# Mutating a minibinder against a colicin D immunity protein

How does a small protein grip a surface where carboxylates, which are costly to strip of water, lie beside exposed hydrophobic side chains? That is the problem at this site on a bacterial colicin D immunity protein domain-containing protein.

Target sequence: MRPARSESMSNDVADYVGLIRAFTSGKISARRFEEQYMAMFKAATRHFPEPIYEILNDLFLDCDEYVADPDLRDEDDLDDQQLHERATQALTKLETGPTTN

Starting minibinder, 90 residues: MTEEERKELGRETIKEVKIYAEIIKNNVEKNLLGYAMDEGWDLYSLAKRVYGLGDFISLESRKEVAKIHKEMKKLYLKKKAELKKEAKQQ

Here is the predicted structure of the unmutated complex.
């Protein structure tokens, strides 16, 4: 399947799950994951059910806080391992179903 | 691309980062979020270009770009969330 440049209405949680799994399983680096996640999120619509959108938005914010270069990173920024932990958490939430709170 | 071309690209990109930051700030202040969103993604791309150029750009300049990137992104996302919340609440 060709990576979609954007998935406006019908884009799926499955595309996000696939990308996140590629990262958490080691197929792609944190840097590549961040770049691809941000591109996918930029193209996405806000029509996801709110619990799903919240999970995806939280991971977007984590990607935004990720800084690959340690010389540019400060205390608030994520490194590769921290981003991996955040992606793993998001994947678990997406695979088990978001709660209503 | 030669070393010198990479350094020139870095200098020009930093200028663009600063220009887009001012445009985004003004558009956020005016609640013009459609424009701010487009320019915000452009700023993100410019910032990533600066980071990707690495040592062809001084560390101090890369840190300045990182700070600008974080500040403008916070402004944009905060306003977007505020307006989204208001639109949904009626």
């Amino acid at each position: 399947m060709r990576p979609a440049r954007s998935e406006s209405m019908s884009n799926d949680v499955a595309d996000y799950v696939g990308l996140i799994r590629a990262f958490t399983s080691g197929k792609i680096s944190a840097r590549r994951f961040e770049e691809q996640y941000m591109a996918m999120f930029k193209a996405a619509t806000r029509h996801f059910p709110e619990p799903i959108y919240e999970i995806l938005n939280d991971l977007f914010l984590d990607c935004d806080e990720y800084v690959a270069d340690p010389d540019l990173r400060d205390e608030d920024d994520l490194d590769d391992q921290q981003l991996h932990e955040r992606a793993t958490q998001a994947l678990t939430k997406l695979e088990t179903g978001p709660t209503t709170n | 691309m030669t070393e010198e071309e990479r350094k020139e690209l870095g200098r020009e990109t930093i200028k663009e980062v600063k220009i887009y930051a001012e445009i985004i700030k003004n558009n956020v202040e005016k609640n013009l979020l459609g424009y701010a969103m487009d320019e915000g993604w452009d700023l993100y791309s410019l910032a990533k270009r600066v980071y990707g150029l690495g040592d062809f750009i001084s560390l101090e300049s890369r840190k300045e770009v990182a700070k600008i990137h974080k500040e403008m992104k916070k402004l944009y996302l905060k306003k977007k969330a505020e307006l989204k919340k208001e639109a949904k609440q009626q």

Every effect on binding described here comes from computational assessment of a modelled structure, not from an experiment. Each variant is built on the reference, the best design so far, and compared with it. The starting binder faces the target with helices 2 and 3.

## L59I

Leu59, in binder helix 3, rests against target Asp71. With isoleucine in its place, predicted binding is essentially unchanged, and the reference keeps leucine. Ile59 touches target Leu72 as well as Asp71, but the two aliphatic isomers appear interchangeable.

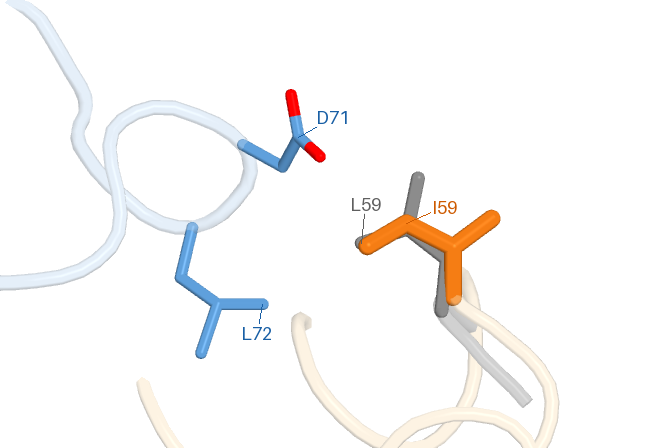
L59I beside target Asp71 and Leu72, with the old side chain gray, the new one orange and target residues blue. Dashes in these pictures mark polar contacts in a single prediction; the text follows the consensus of the predictions, so the two can differ.

## Y44D

Aspartate replaces Tyr44 of binder helix 2, which hydrogen-bonds to target Glu34 and lies against Met38. The variant is predicted to bind worse. It has no reliable modelled placement, but a short acid would plausibly forfeit the ring's packing and repel Glu34.

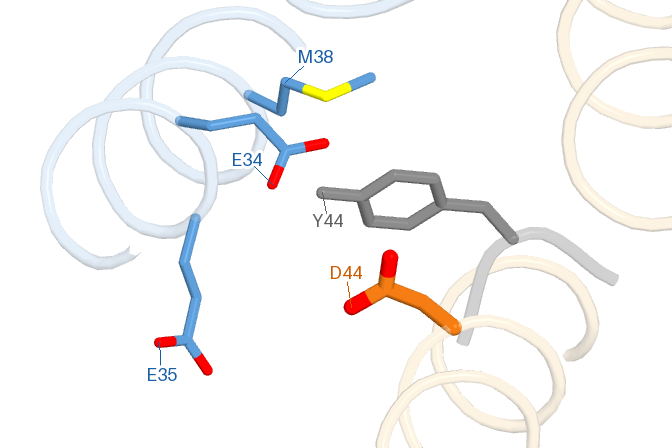
Y44D with target Glu34, Glu35 and Met38.

## L59F

Binder Leu59, next to target Asp71, becomes phenylalanine. The calculation disfavors this mutation. The binding geometry is uncertain, so it is only an inference that a rigid ring fits less easily here than leucine or isoleucine.

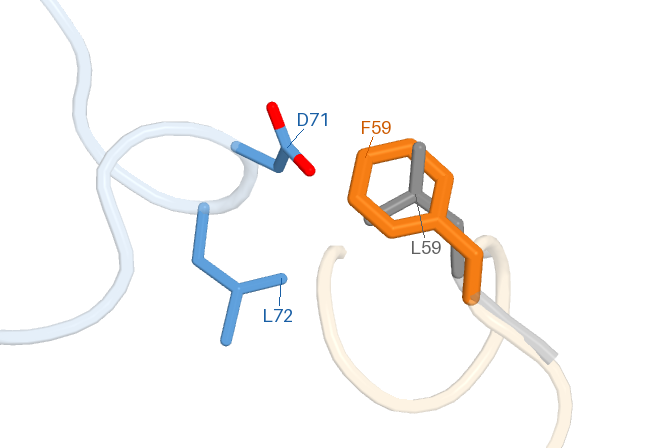
L59F near target Asp71 and Leu72.

## K70Y

Lys70, in binder helix 3, forms salt bridges with target Asp74 and Asp77. When tyrosine takes its place, predicted binding is reduced. No dependable arrangement emerges, though a neutral ring presumably cannot supply the charge that this acidic loop attracts.

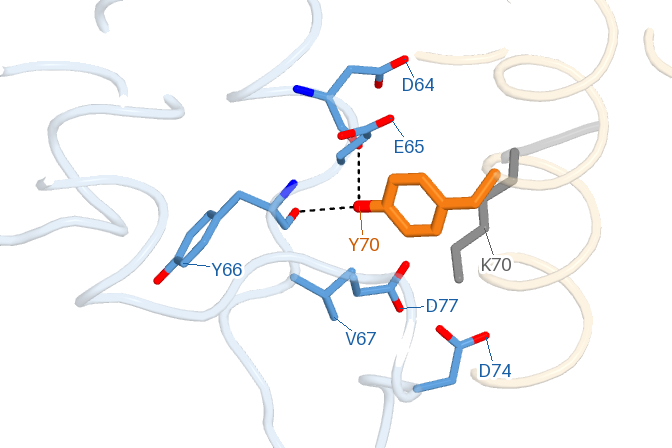
K70Y among target residues including Asp64, Asp74 and Asp77.

## K70T

Threonine now replaces the same binder lysine, the partner of target Asp74 and Asp77. This variant underperforms in silico, and its contacts are unresolved. Since small and large neutral residues both fall short, lost charge is a likelier cause than bulk.

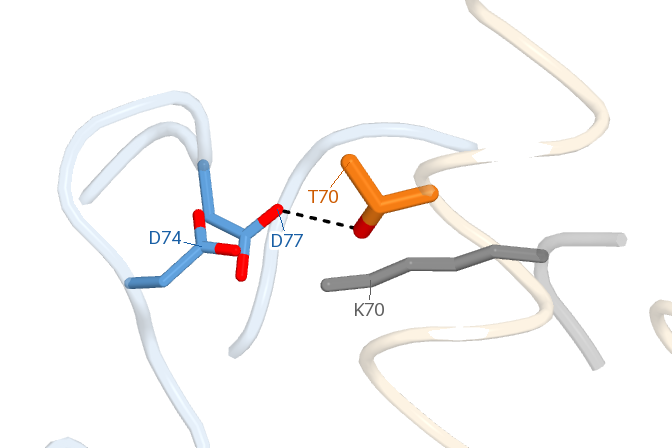
K70T facing target Asp74 and Asp77.

## K73E

Lys73 of binder helix 3 lies against target Asp64 and forms a salt bridge with it. Glutamate here is predicted to diminish binding. The model cannot place this variant with confidence, but repulsion between the carboxylates is a reasonable explanation.

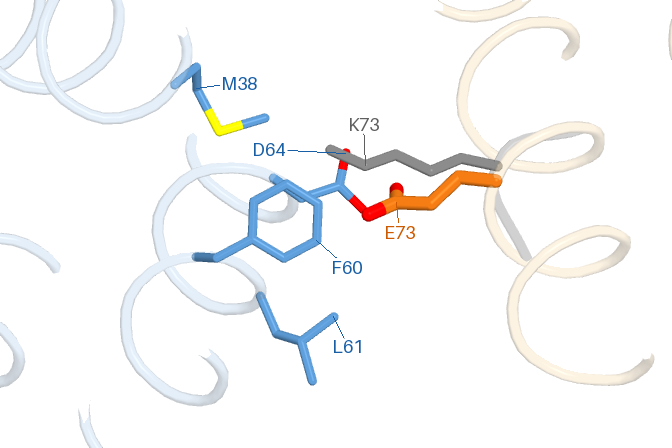
K73E, laid onto the reference's pose, with target Met38, Phe60, Leu61 and Asp64.

## L77Y

Leu77, in binder helix 3, contacts target Leu61 and is mutated to tyrosine. Predicted binding is greatly improved, and this variant becomes the reference. Tyr77 still meets Leu61, while the binder shifts on the target. The broader ring may encourage a better overall seating, although that contact alone does not explain so large a gain.

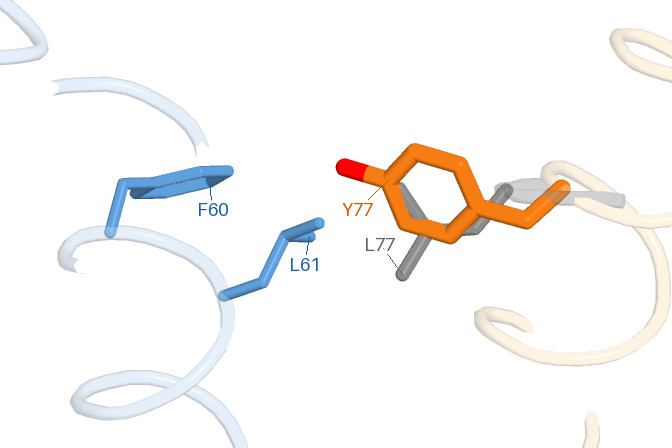
L77Y near target Phe60 and Leu61, with the old binder laid onto the new pose.

## L59R

Arginine brings a positive charge to binder position 59, where leucine touches target Asp71. The variant is predicted to bind worse, even though Arg59 forms a salt bridge with Asp71. Pairing charges means partly dehydrating them, and this pair may not repay that cost or replace leucine's compact fit.

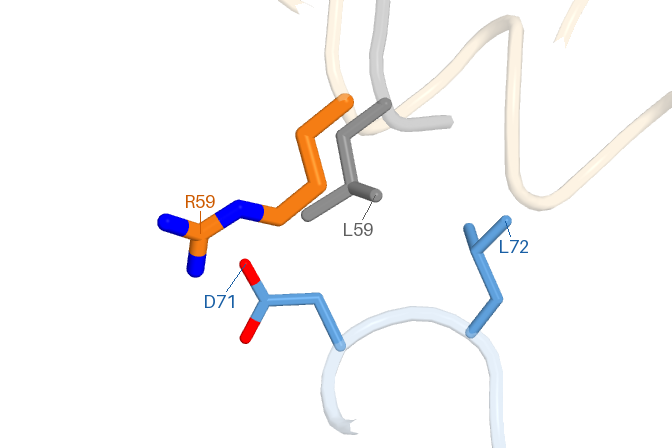
L59R alongside target Asp71 and Leu72.

## Y44I

Binder Tyr44, which engages target Glu34 and Met38, is changed to isoleucine. Predicted binding is reduced.

The binder shifts, and Ile44 meets target Asp64 instead. Binder Trp41 trades target Met38 for target Phe41, binder Ser45 hydrogen-bonds to target Lys42, and binder Lys48 leans on target Glu34. Binder Lys73 loses its packing and backbone hydrogen bond with Asp64. Tyrosine therefore seems to help hold the wider interface in register.

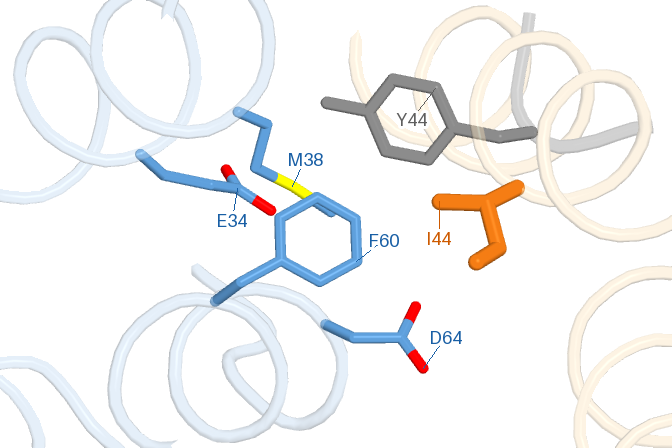
Y44I with target Glu34, Met38, Phe60 and Asp64.

## K70E

This mutation reverses the charge of binder Lys70, which bridges target Asp74 and Asp77. It is strongly disfavored by the calculation, which yields no trustworthy complex. An acid probably turns attraction into repulsion, in keeping with the need for positive charge suggested by tyrosine and threonine.

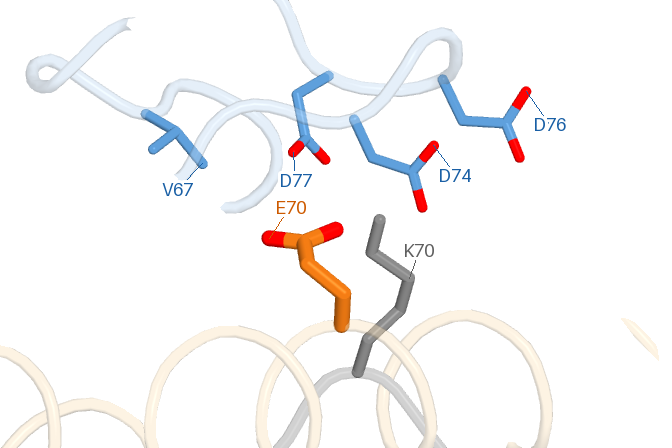
K70E near target Val67, Asp74, Asp76 and Asp77.

## M37W

Met37, in binder helix 2, has no consistent contact with the target. Tryptophan here is predicted to boost binding and joins Tyr77 in the reference. Trp37 packs against target Phe60, suggesting that the broad indole covers hydrophobic surface that flexible methionine leaves unused.

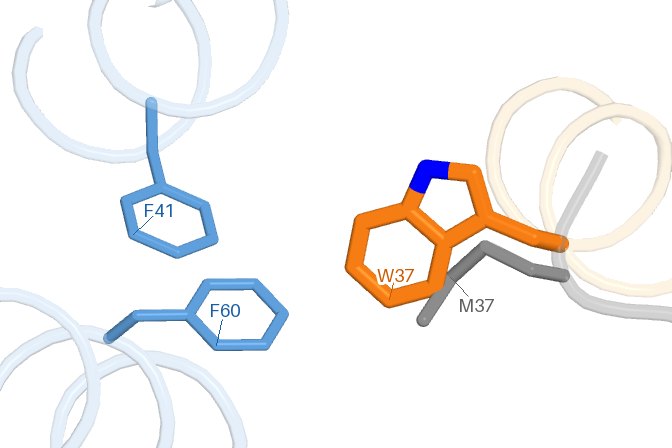
M37W beside target Phe41 and Phe60.

## L59Q

In the current reference, binder Leu59 only grazes target Asp71 and Leu72. With glutamine there, predicted binding is sharply reduced. Gln59 just brushes Asp71, and binder Arg62 loses a salt bridge to target Asp69. An aliphatic residue may help seat this loop, though such light contacts hardly account for the size of the effect.

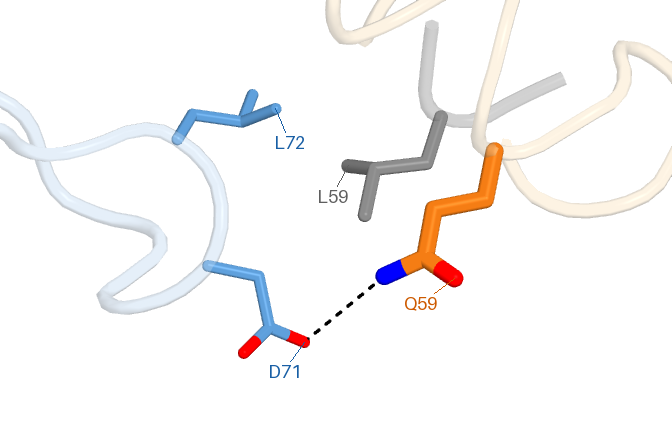
L59Q next to target Asp71 and Leu72.

## W41F

Trp41 of binder helix 2 nestles against target Met38, Lys42 and Phe60. The variant with phenylalanine here is predicted to bind far worse. The smaller ring keeps Lys42 and Phe60 but loses Met38, so spanning this patch probably takes the full indole.

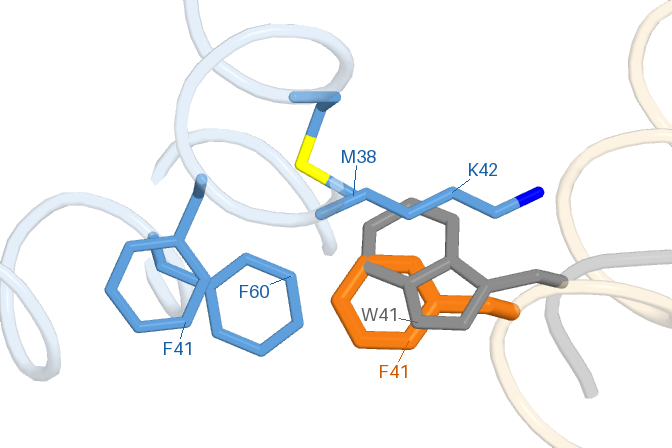
Binder mutation W41F amid target Met38, Phe41, Lys42 and Phe60.

## K73R

Arginine replaces binder Lys73, which packs against target Asp64, pairs with its charge and hydrogen-bonds to its backbone. The variant performs about equally in silico, so lysine stays.

Arg73 keeps the salt bridge and packing, lacks the backbone bond and reaches target Phe60, while binder His69 gains a hydrogen bond to Asp64. These changes may cancel out. Set beside K73E, the result suggests that positive charge is the main requirement.

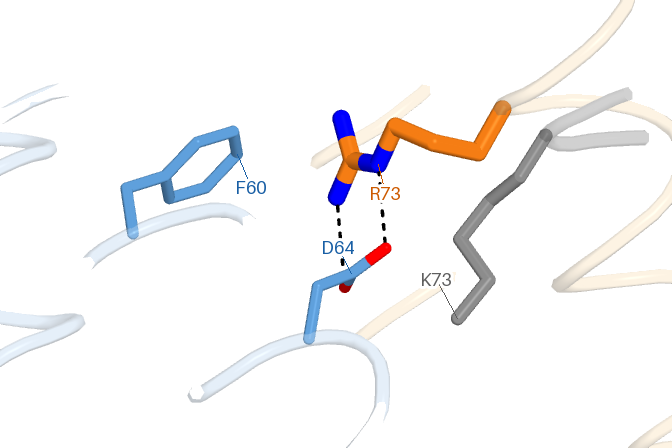
K73R with target Phe60 and Asp64.

## S45Y

Ser45, in binder helix 2, makes no lasting target contact and is mutated to tyrosine. The variant outperforms the reference in silico and replaces it. Tyr45 lies against target Lys42, whose long hydrocarbon stem is a plausible resting place for a ring but is harder for serine to reach.

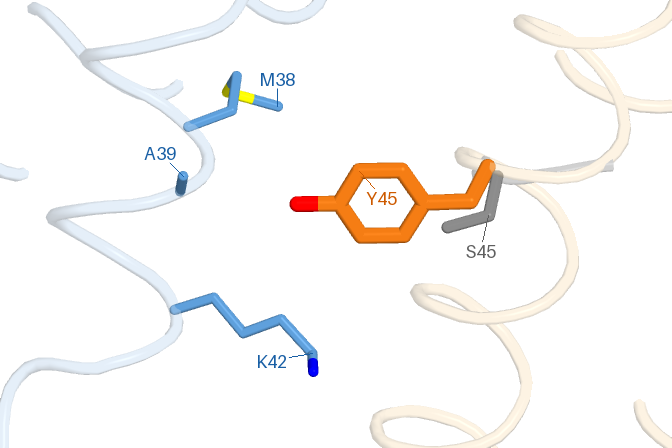
S45Y near target Met38, Ala39 and Lys42.

## Y45W

Binder Tyr45, resting on target Lys42, is enlarged to tryptophan. This is predicted to diminish binding. Trp45 contacts target Ala39 instead, and binder Leu59 loses its packing against target Asp71. The larger ring apparently cannot take up tyrosine's position and may disturb the fit farther away.

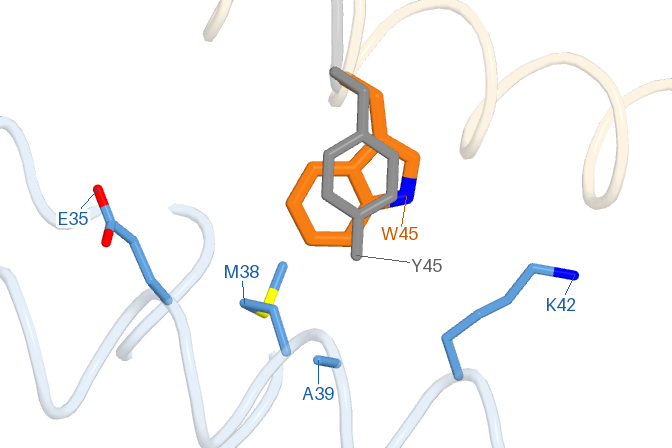
Y45W with target Glu35, Met38, Ala39 and Lys42.

## Y44F

Phenylalanine removes only the hydroxyl from binder Tyr44, which hydrogen-bonds to target Glu34 and touches Met38. Predicted binding is greatly reduced.

Phe44 retains Met38 but cannot make the hydrogen bond. Elsewhere, binder Arg62 loses its salt bridge to target Asp69, while binder Tyr77 regains a lapsed contact with target Leu61. Aspartate and isoleucine also lack this hydroxyl, which points to the Glu34 bond as a likely anchor.

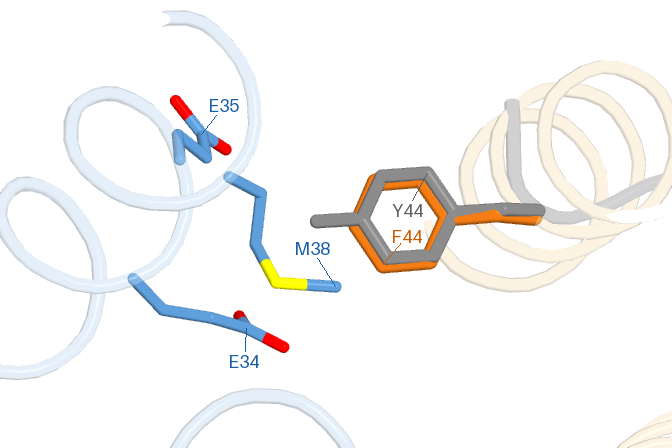
Y44F beside target Glu34, Glu35 and Met38.

## M37W+S45Y+L77Y

The best design overall carries M37W+S45Y+L77Y. It is predicted to bind far better than the start, and its interface is modelled with confidence.

Final sequence: MTEEERKELGRETIKEVKIYAEIIKNNVEKNLLGYAWDEGWDLYYLAKRVYGLGDFISLESRKEVAKIHKEMKKLYYKKKAELKKEAKQQ

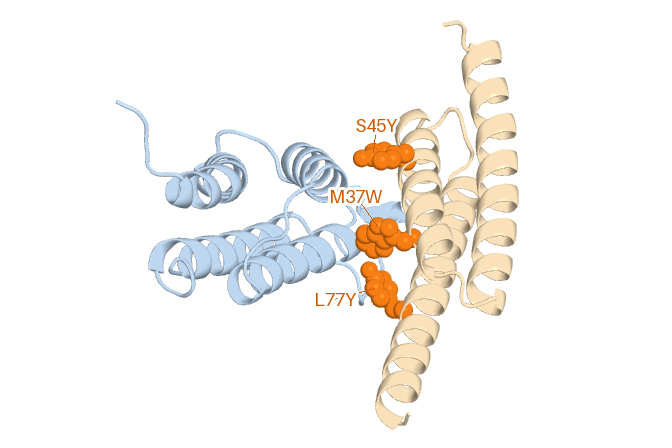
The final complex, with the target pale blue, the binder pale orange and the side chains of M37W+S45Y+L77Y as orange spheres.

## What this target wants from a binder

On binder helix 2, the predictions favor aromatic residues matched to their positions: Trp37 on target Phe60, Trp41 across target Met38, Lys42 and Phe60, and Tyr45 on target Lys42. Binder Tyr44 supplies both a ring for target Met38 and a hydroxyl for Glu34. Binder Lys48 also pairs with Glu34, and binder Tyr51 touches target Leu72, though neither is varied here.

On binder helix 3, they favor positive charges facing the target's acids: Lys70 for Asp74 and Asp77, and lysine or arginine at 73 for Asp64. Binder Arg62 pairs with target Asp69, but its contribution is not isolated. Binder position 59 prefers leucine or isoleucine despite its acidic neighbor. Tyrosine is strongly favored at 77, possibly through its effect on the pose, since it is not among the steady contacts of the final model.

In the binder, the predictions argue against removing the charge at 70, placing acids at 70 or 73, shrinking Trp41, losing the hydroxyl of Tyr44, enlarging Tyr45, or making position 59 aromatic, polar or positively charged.